The target is a DUF2188 domain-containing protein from Novosphingobium lindaniclasticum.

Target sequence: MLQSDFHVVRKGLEWAVSLHGVFLAAFETQRAAINRAIDAAHQVGMKGHKATVVLADDHASPRTHWVFGHHPYPPTA

Starting antibody Fv, numbered sequentially along each chain: VH: QVQLVQSGAEVKKPGESLKISCKGSGYNFTLYSLGWVRQKPGKGLEWVGIISAYNGTTRYSPSFQGLVTFSADKSSSTAYLQWSSLQASDTAIYYCARLQLLLVGFVLDVWGQGTTVTVSS VL: QSVLTQPPSASGTPGQRVTISCSGGSSNFGGLGVNWYQQLPATAPKLLIYNDNERPSGVSDRFSGSKSGTSASLAISGLQSVDEADYFCAADNLGVIDILFGGGTKLTVL

In silico complex, binder last:
Amino acid sequence: MLQSDFHVVRKGLEWAVSLHGVFLAAFETQRAAINRAIDAAHQVGMKGHKATVVLADDHASPRTHWVFGHHPYPPTA
Amino acid sequence: QVQLVQSGAEVKKPGESLKISCKGSGYNFTLYSLGWVRQKPGKGLEWVGIISAYNGTTRYSPSFQGLVTFSADKSSSTAYLQWSSLQASDTAIYYCARLQLLLVGFVLDVWGQGTTVTVSS
Amino acid sequence: QSVLTQPPSASGTPGQRVTISCSGGSSNFGGLGVNWYQQLPATAPKLLIYNDNERPSGVSDRFSGSKSGTSASLAISGLQSVDEADYFCAADNLGVIDILFGGGTKLTVL
Repeated sequence: MLQSDFHVVRKGLEWAVSLHGVFLAAFETQRAAINRAIDAAHQVGMKGHKATVVLADDHASPRTHWVFGHHPYPPTA
Repeated sequence: QVQLVQSGAEVKKPGESLKISCKGSGYNFTLYSLGWVRQKPGKGLEWVGIISAYNGTTRYSPSFQGLVTFSADKSSSTAYLQWSSLQASDTAIYYCARLQLLLVGFVLDVWGQGTTVTVSS
Repeated sequence: QSVLTQPPSASGTPGQRVTISCSGGSSNFGGLGVNWYQQLPATAPKLLIYNDNERPSGVSDRFSGSKSGTSASLAISGLQSVDEADYFCAADNLGVIDILFGGGTKLTVL
């Protein structure tokens, strides 16, 4: 089973969504980046992958924010 | 406005090396990835792979693994596609395009004009 | 051959409505949006339709898309000579960051 961990990473004044180290999109707010990453993880999870959204910061350890099959979709807040 | 401008047409012989370029402007180059697409004469579009300008991370389509190399230079907002040894079958137009993540999946929303590569003896 | 199957050609006369089909294999086509790219003669492709039926800014409402099951369709109403182009359907596989293109349909305006 493939594992797809979408990372939300701060980059200067923007927030990027990445997968497998490849940057897919950038957003002006963390919330927008998180919401887009959850949508992407849900779609990939529906195809049978293990999928998560991970919040990452240059100065902090990554933490899991959303897990397909364990957290609601759409997210409640 | 978002633009991708590619280097000019190339005429090469089999066995020669080549590096073609794709320069982005009008957006934060380092926060997006660039895809490469091949179109052989009279044929359709083929996905070659992608590079993240942020960290140089690459993913190649299985059909192209080991045949080409992607690279990027953040300081010049330029991505590169290169061959160490061209073959006649590499004759094609090569496009770079910006990946845009959607609510469902992703698209190539902005395309370069293409670089025509002709390989013949 | 392409996993997404398109007719190699289509034709119509000005003012007509033309449809171009795109059939996928069951697993690679379902669950993700179908996109369409237009390639005018001697030009780069451009995004025409995304997420099955959405139009980017600047694309005429004469173009519409639909998807049902493992089949998608691009419709062009009020056909014009400037619509003569190649049309490609595409499905992405976000989990591995890959794009599968259809073989393309050459539209001729008679």

All structures and binding effects below are computed predictions, and none was measured.

## Step 1: VH S33E + V104T

VH S33 hydrogen-bonded to the backbone of target F23, and VH V104 packed against target Q43. Predicted binding after these substitutions was much weaker, so the starting design remained the running best. No reliable pose emerged. Glutamate may be too long to sit so near the target's backbone.

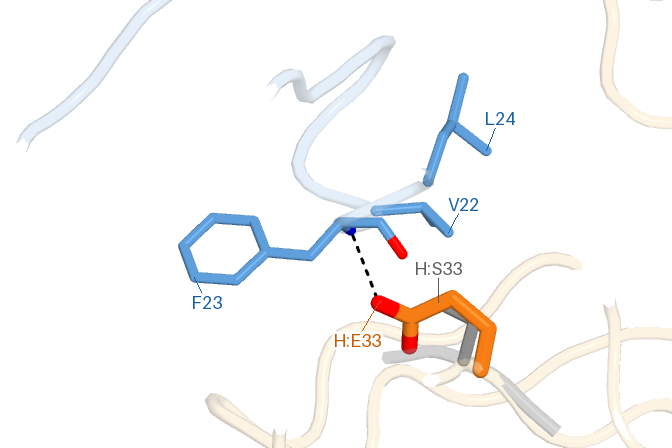
VH S33E near target V22, F23 and L24, with the old side chain gray, the new one orange and the target blue. Only one of the repeated predictions is pictured each time, with dashes for its possible hydrogen bonds; a bond that most other predictions lack is treated as absent in the text.

## Step 2: VH T30Y + VL L94Y

VH T30 had no consistent contact, while VL L94 rested on target F6, A40 and V44. When both tyrosines were introduced, modelled binding declined sharply. The complex could not be placed with confidence, perhaps because leucine's hydrophobic niche could not take a ring.

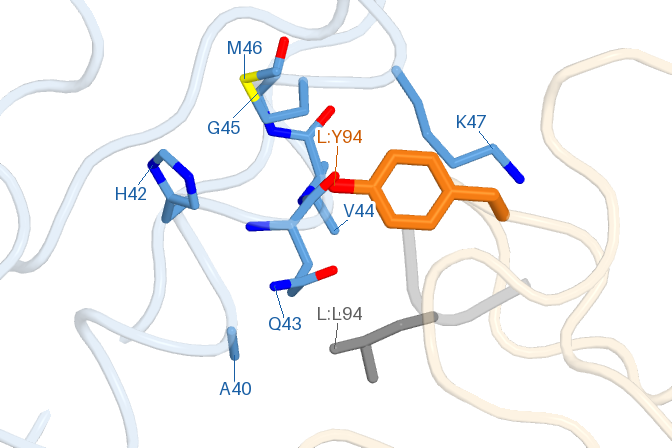
VL L94Y, laid onto the earlier pose, near target A40, Q43 and V44.

## Step 3: VH L101A + VL L32Q

VH L101 touched target L24, A25 and R36, its backbone hydrogen-bonding to R36. VL L32 lay against target K47. Predicted binding deteriorated versus the running best. Glutamine still reached K47, but alanine lost both interactions with R36, suggesting that VH 101 needs enough length to span from the target's strand to its helix.

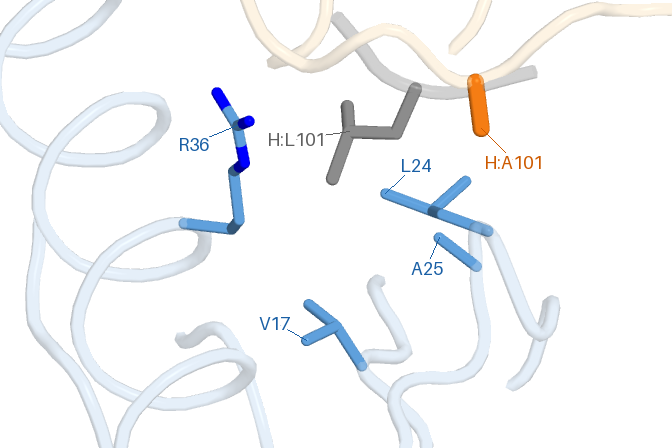
VH L101A near target V17, L24, A25 and R36.

## Step 4: VH Y54E + VL I97L

VH Y54 packed against target K11 and F23, and VL I97 against target L19 and V22. Grafting in this pair improved the predicted grip, giving a new running best. Glutamate kept both contacts and formed a salt bridge with K11, while leucine added target H20. Charge pairing and a better hydrophobic fit could each have helped.

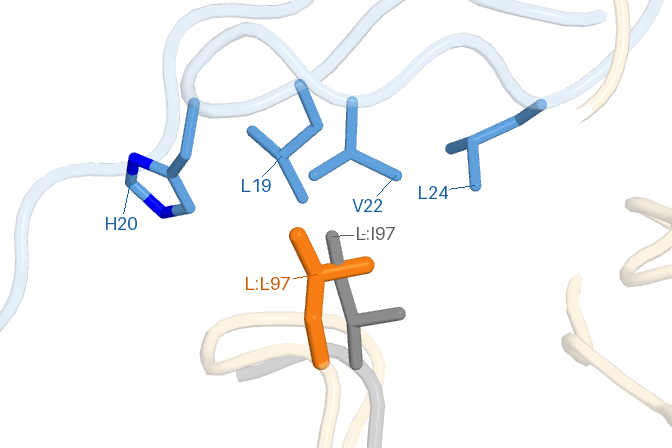
VL I97L near target L19, H20, V22 and L24.

## Step 5: VH Q100N + V104S

VH Q100 grazed target L24 and A25, and VH V104 now touched target D39, A40 and Q43. The computed binding outcome was a gain, and both substitutions were carried forward. Asparagine remained marginal and serine touched only Q43, but VH L31 and T57 gained hydrogen bonds to the target's backbone. Smaller side chains may have let the binder settle more snugly.

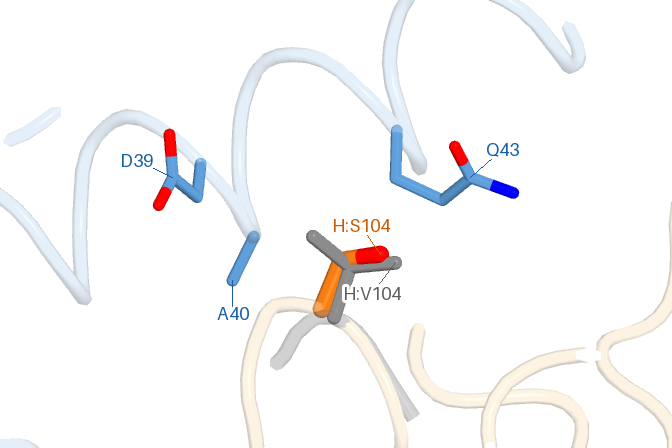
VH V104S near target D39, A40 and Q43.

## Step 6: VH Y32A + T57H

VH Y32 packed on target A25 and A26 and hydrogen-bonded to the A26 backbone. VH T57 bonded to the backbone of target G21. Against the running best, the computed result was strongly negative for binding. Alanine made no lasting contact, and histidine touched G21 without bonding to it. Losing two anchors together probably explains the drop.

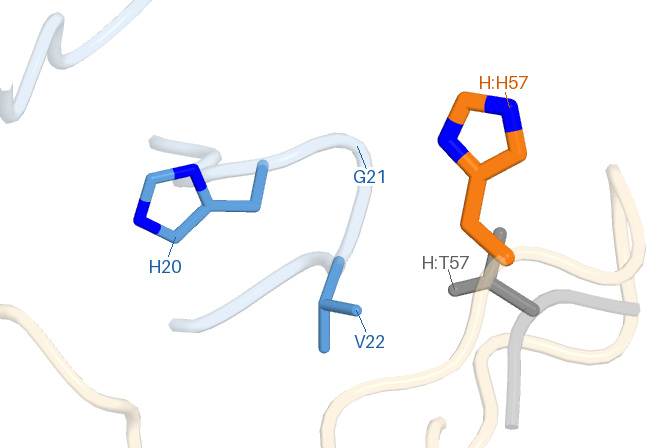
VH T57H near target H20, G21 and V22.

## Step 7: VH S104I + VL L32I

VH S104 touched target Q43, and VL L32 only brushed target K47. Binding after the change was predicted to be far weaker. Both isoleucines reached Q43, and VL I32 packed on K47, yet VH Y32 and T57 lost their hydrogen bonds to the target's backbone. Branched bulk beside the helix may have nudged the binder out of position.

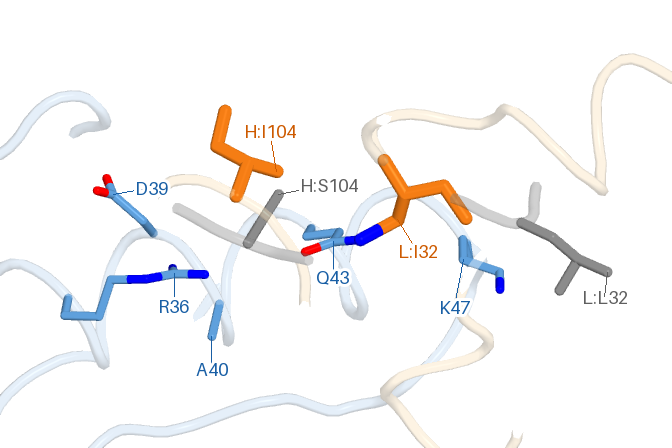
VH S104I and VL L32I near target D39, Q43 and K47.

## Step 8: VH S104F + VL L97V

VH S104 rested on target Q43, and VL L97 covered target L19, H20 and V22. With these substitutions in the running best, modelled binding fell steeply. Phenylalanine spread across target R36, A40 and Q43, but valine retained only V22, and VH L31 lost its backbone bond to target A25. Extra helix contact apparently could not offset those losses.

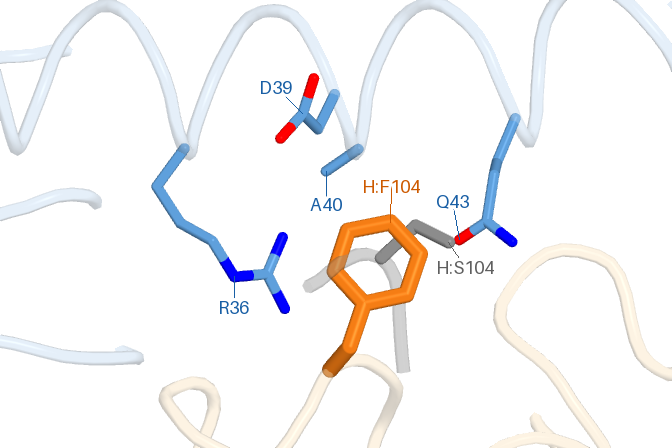
VH S104F near target R36, D39, A40 and Q43.

## Step 9: VH S33Y + T57A

VH S33 bonded to the backbone of target F23 through both its own backbone and its hydroxyl, while VH T57 bonded to target G21. Predicted binding deteriorated badly, and no dependable pose was found. As in step 1, a large residue at VH 33 may have crowded the target's strand, though alanine also removed the threonine hydroxyl.

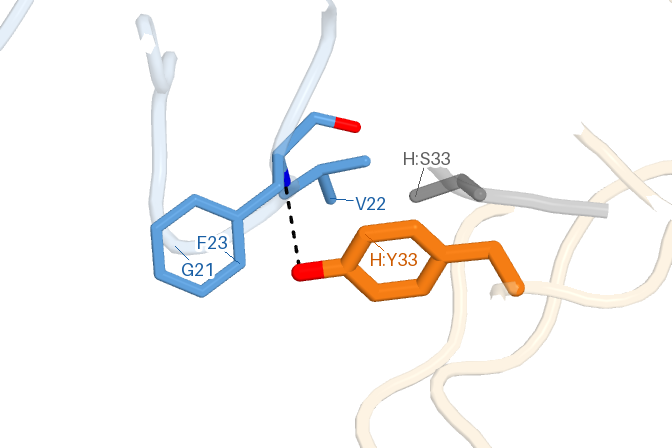
VH S33Y near target G21, V22 and F23.

## Step 10: VH L101S + VL L94I

VH L101 contacted target L24, R36 and A40, and VL L94 contacted target F6, L19, A40 and V44. Grafting in the pair greatly loosened the modelled grip. Serine merely skimmed target L24 and A25, and isoleucine touched only L24. Both positions had let go of the helix, suggesting that leucine's shape matters along with its hydrophobicity.

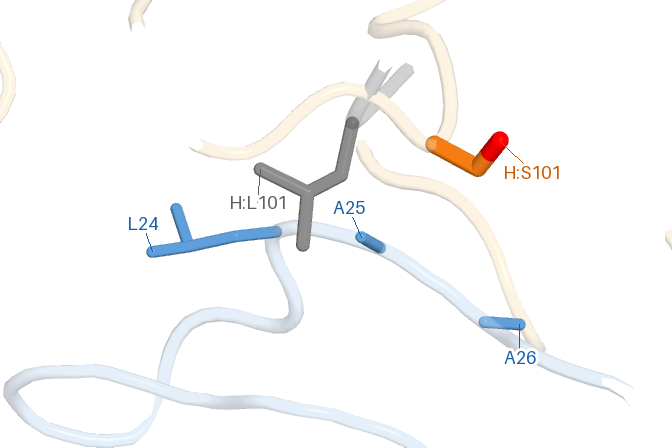
VH L101S near target L24, A25 and A26, with the old binder laid onto the new pose.

## Step 11: VH S52D + L102Q

VH S52 hydrogen-bonded to the backbone of target F23, while VH L102 hardly reached target R36. The predicted outcome for binding was a heavy loss. Aspartate kept a bond to F23 and glutamine gained one to target A26, although VH T57 lost its bond to target G21. The contacts do not explain so large a drop.

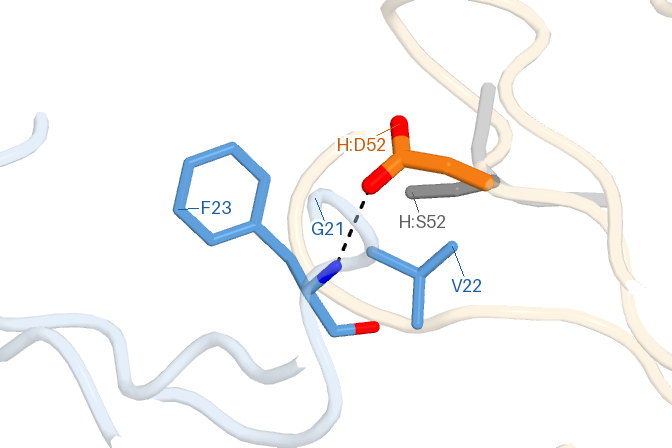
VH S52D near target G21, V22 and F23.

## Step 12: VH E54I + VL G95N

VH E54 formed the salt bridge with target K11, and the backbone of VL G95 bonded to target H20. The computed effect on binding was negative. Asparagine preserved that bond, but the pose shifted, with isoleucine lying on target F23, A25 and A26. The salt bridge may have helped hold the binder in register.

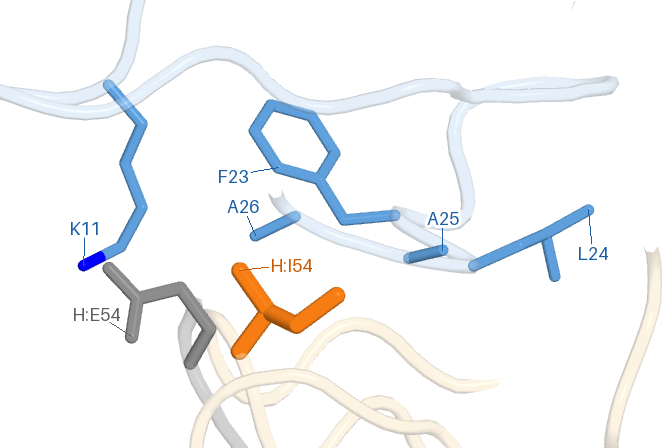
VH E54I near target K11, F23, A25 and A26, with the old binder laid onto the new pose.

## Step 13: VH E54Y + L101F

VH E54 paired with target K11, and VH L101 bridged target L24, R36 and A40. Predicted binding after these substitutions was weaker. Phenylalanine kept those contacts and added target V17 and A25, while tyrosine touched K11 without a salt bridge. Together with steps 4 and 12, this points to the value of a negative charge at VH 54, though the phenylalanine may also have cost something.

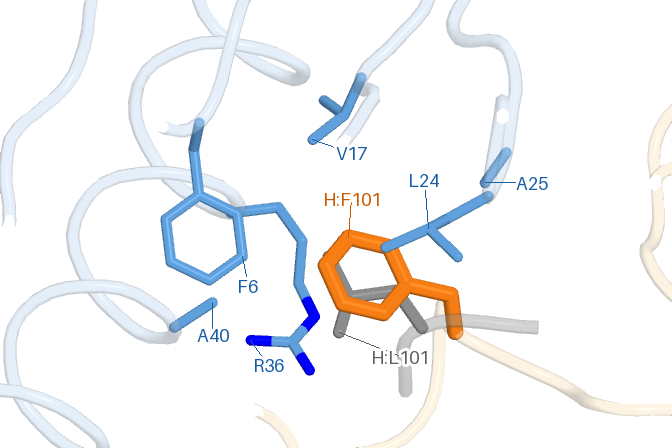
VH L101F near target V17, L24, A25, R36 and A40.

## Step 14: VH S104A + VL G31K

VH S104 touched target Q43, and the backbone of VL G31 bonded to target K47. When the pair was introduced, modelled binding declined. Both interactions survived, and the new lysine also packed on K47. Neighboring positive charges or the missing serine hydroxyl could be responsible.

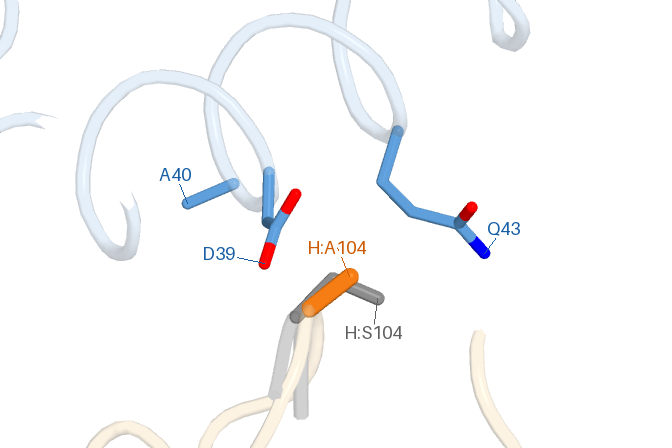
VH S104A near target D39, A40 and Q43.

## Step 15: VH S33A + VL V96R

VH S33 was hydrogen-bonded to target F23 through backbone and side chain, and VL V96 brushed target L2. Predicted binding improved, and this became the running best. Alanine kept the backbone bond, arginine stayed peripheral, and VL L97 gained target L24. Small size seems to matter more than a hydroxyl at VH 33, although the gain cannot be assigned to either substitution alone.

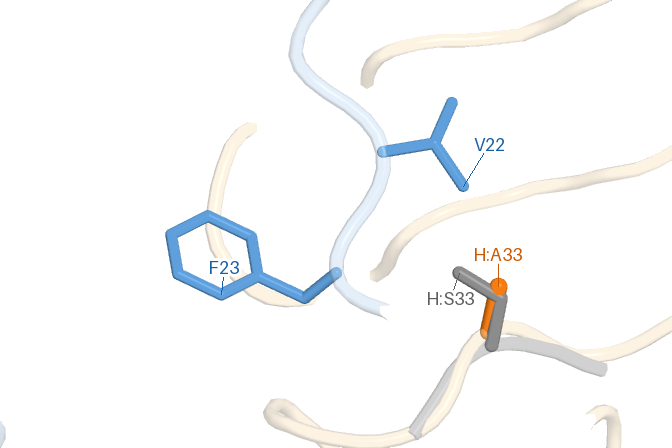
VH S33A near target V22 and F23.

## Step 16: VH L102G + L103N

Both VH leucines grazed target R36, and VH L103 also grazed target D39. Replacing them left the predicted grip about the same, so the running best stood. The new residues were similarly distant from R36, suggesting that these side chains contribute little.

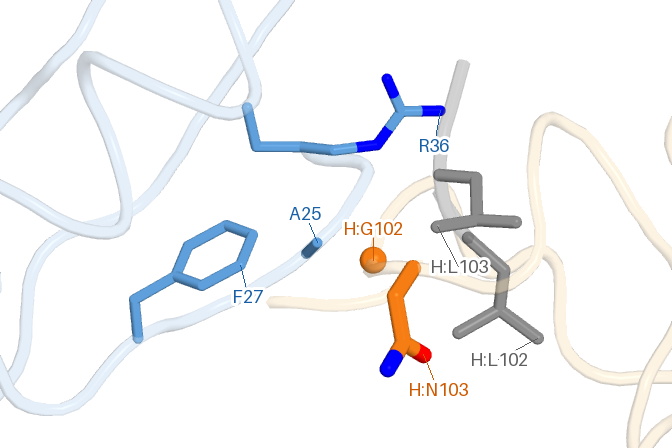
VH L102G and L103N near target A25, F27 and R36.

## Step 17: VH L99V + VL G33S

VH L99 had slight contact with target L24, and VL G33 had no regular partner. The computed binding outcome was a wash, and the pair was not kept. Both positions remained on the fringe, which probably explains their tolerance.

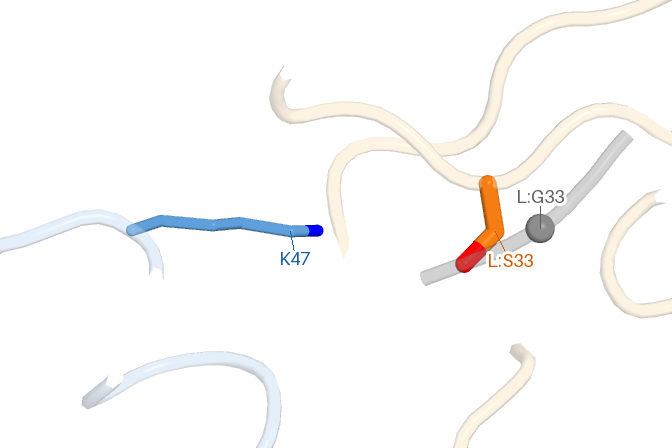
VL G33S near target K47.

## What this target wants

The best design came from step 15, carrying VH S33A + Y54E + Q100N + V104S and VL V96R + I97L. It had a confidently modelled interface and was predicted to bind far better than the start.

Final sequences: VH: QVQLVQSGAEVKKPGESLKISCKGSGYNFTLYALGWVRQKPGKGLEWVGIISAENGTTRYSPSFQGLVTFSADKSSSTAYLQWSSLQASDTAIYYCARLNLLLSGFVLDVWGQGTTVTVSS VL: QSVLTQPPSASGTPGQRVTISCSGGSSNFGGLGVNWYQQLPATAPKLLIYNDNERPSGVSDRFSGSKSGTSASLAISGLQSVDEADYFCAADNLGRLDILFGGGTKLTVL

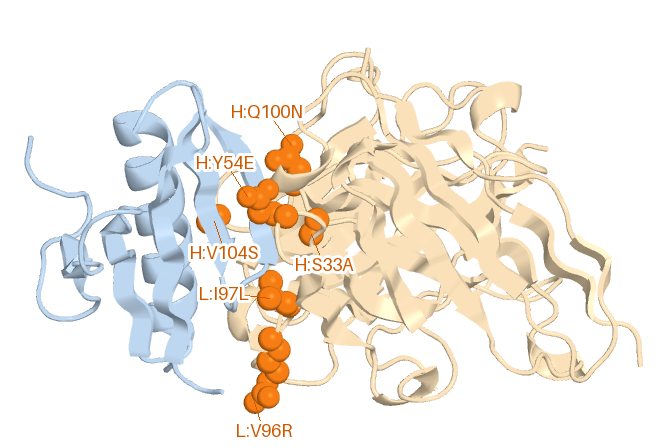
The final complex, with the target pale blue, the binder pale orange and substituted side chains as orange spheres.

The predictions favor a binder that hydrogen-bonds along the target's backbone from G21 to A26, using VH L31, Y32, A33, S52, N55, T57 and L101. They favor a small residue at VH 33 and glutamate at VH 54, opposite target K11.

For packing, they favor leucine at VH 101, spanning target V17, L24, R36 and A40; at VL 94, against target F6, L19, A40 and V44; and at VL 97, over target L19, H20, V22 and L24. Serine fared best at VH 104, beside target Q43, while VH 99, 102 and 103 appeared tolerant.

The predictions disfavor bulk at VH 33 or 104, shortening VH 101, reshaping VL 94, and giving up the VH 54 charge or the VH 32 tyrosine. Because substitutions came in pairs, each of these preferences remains an inference.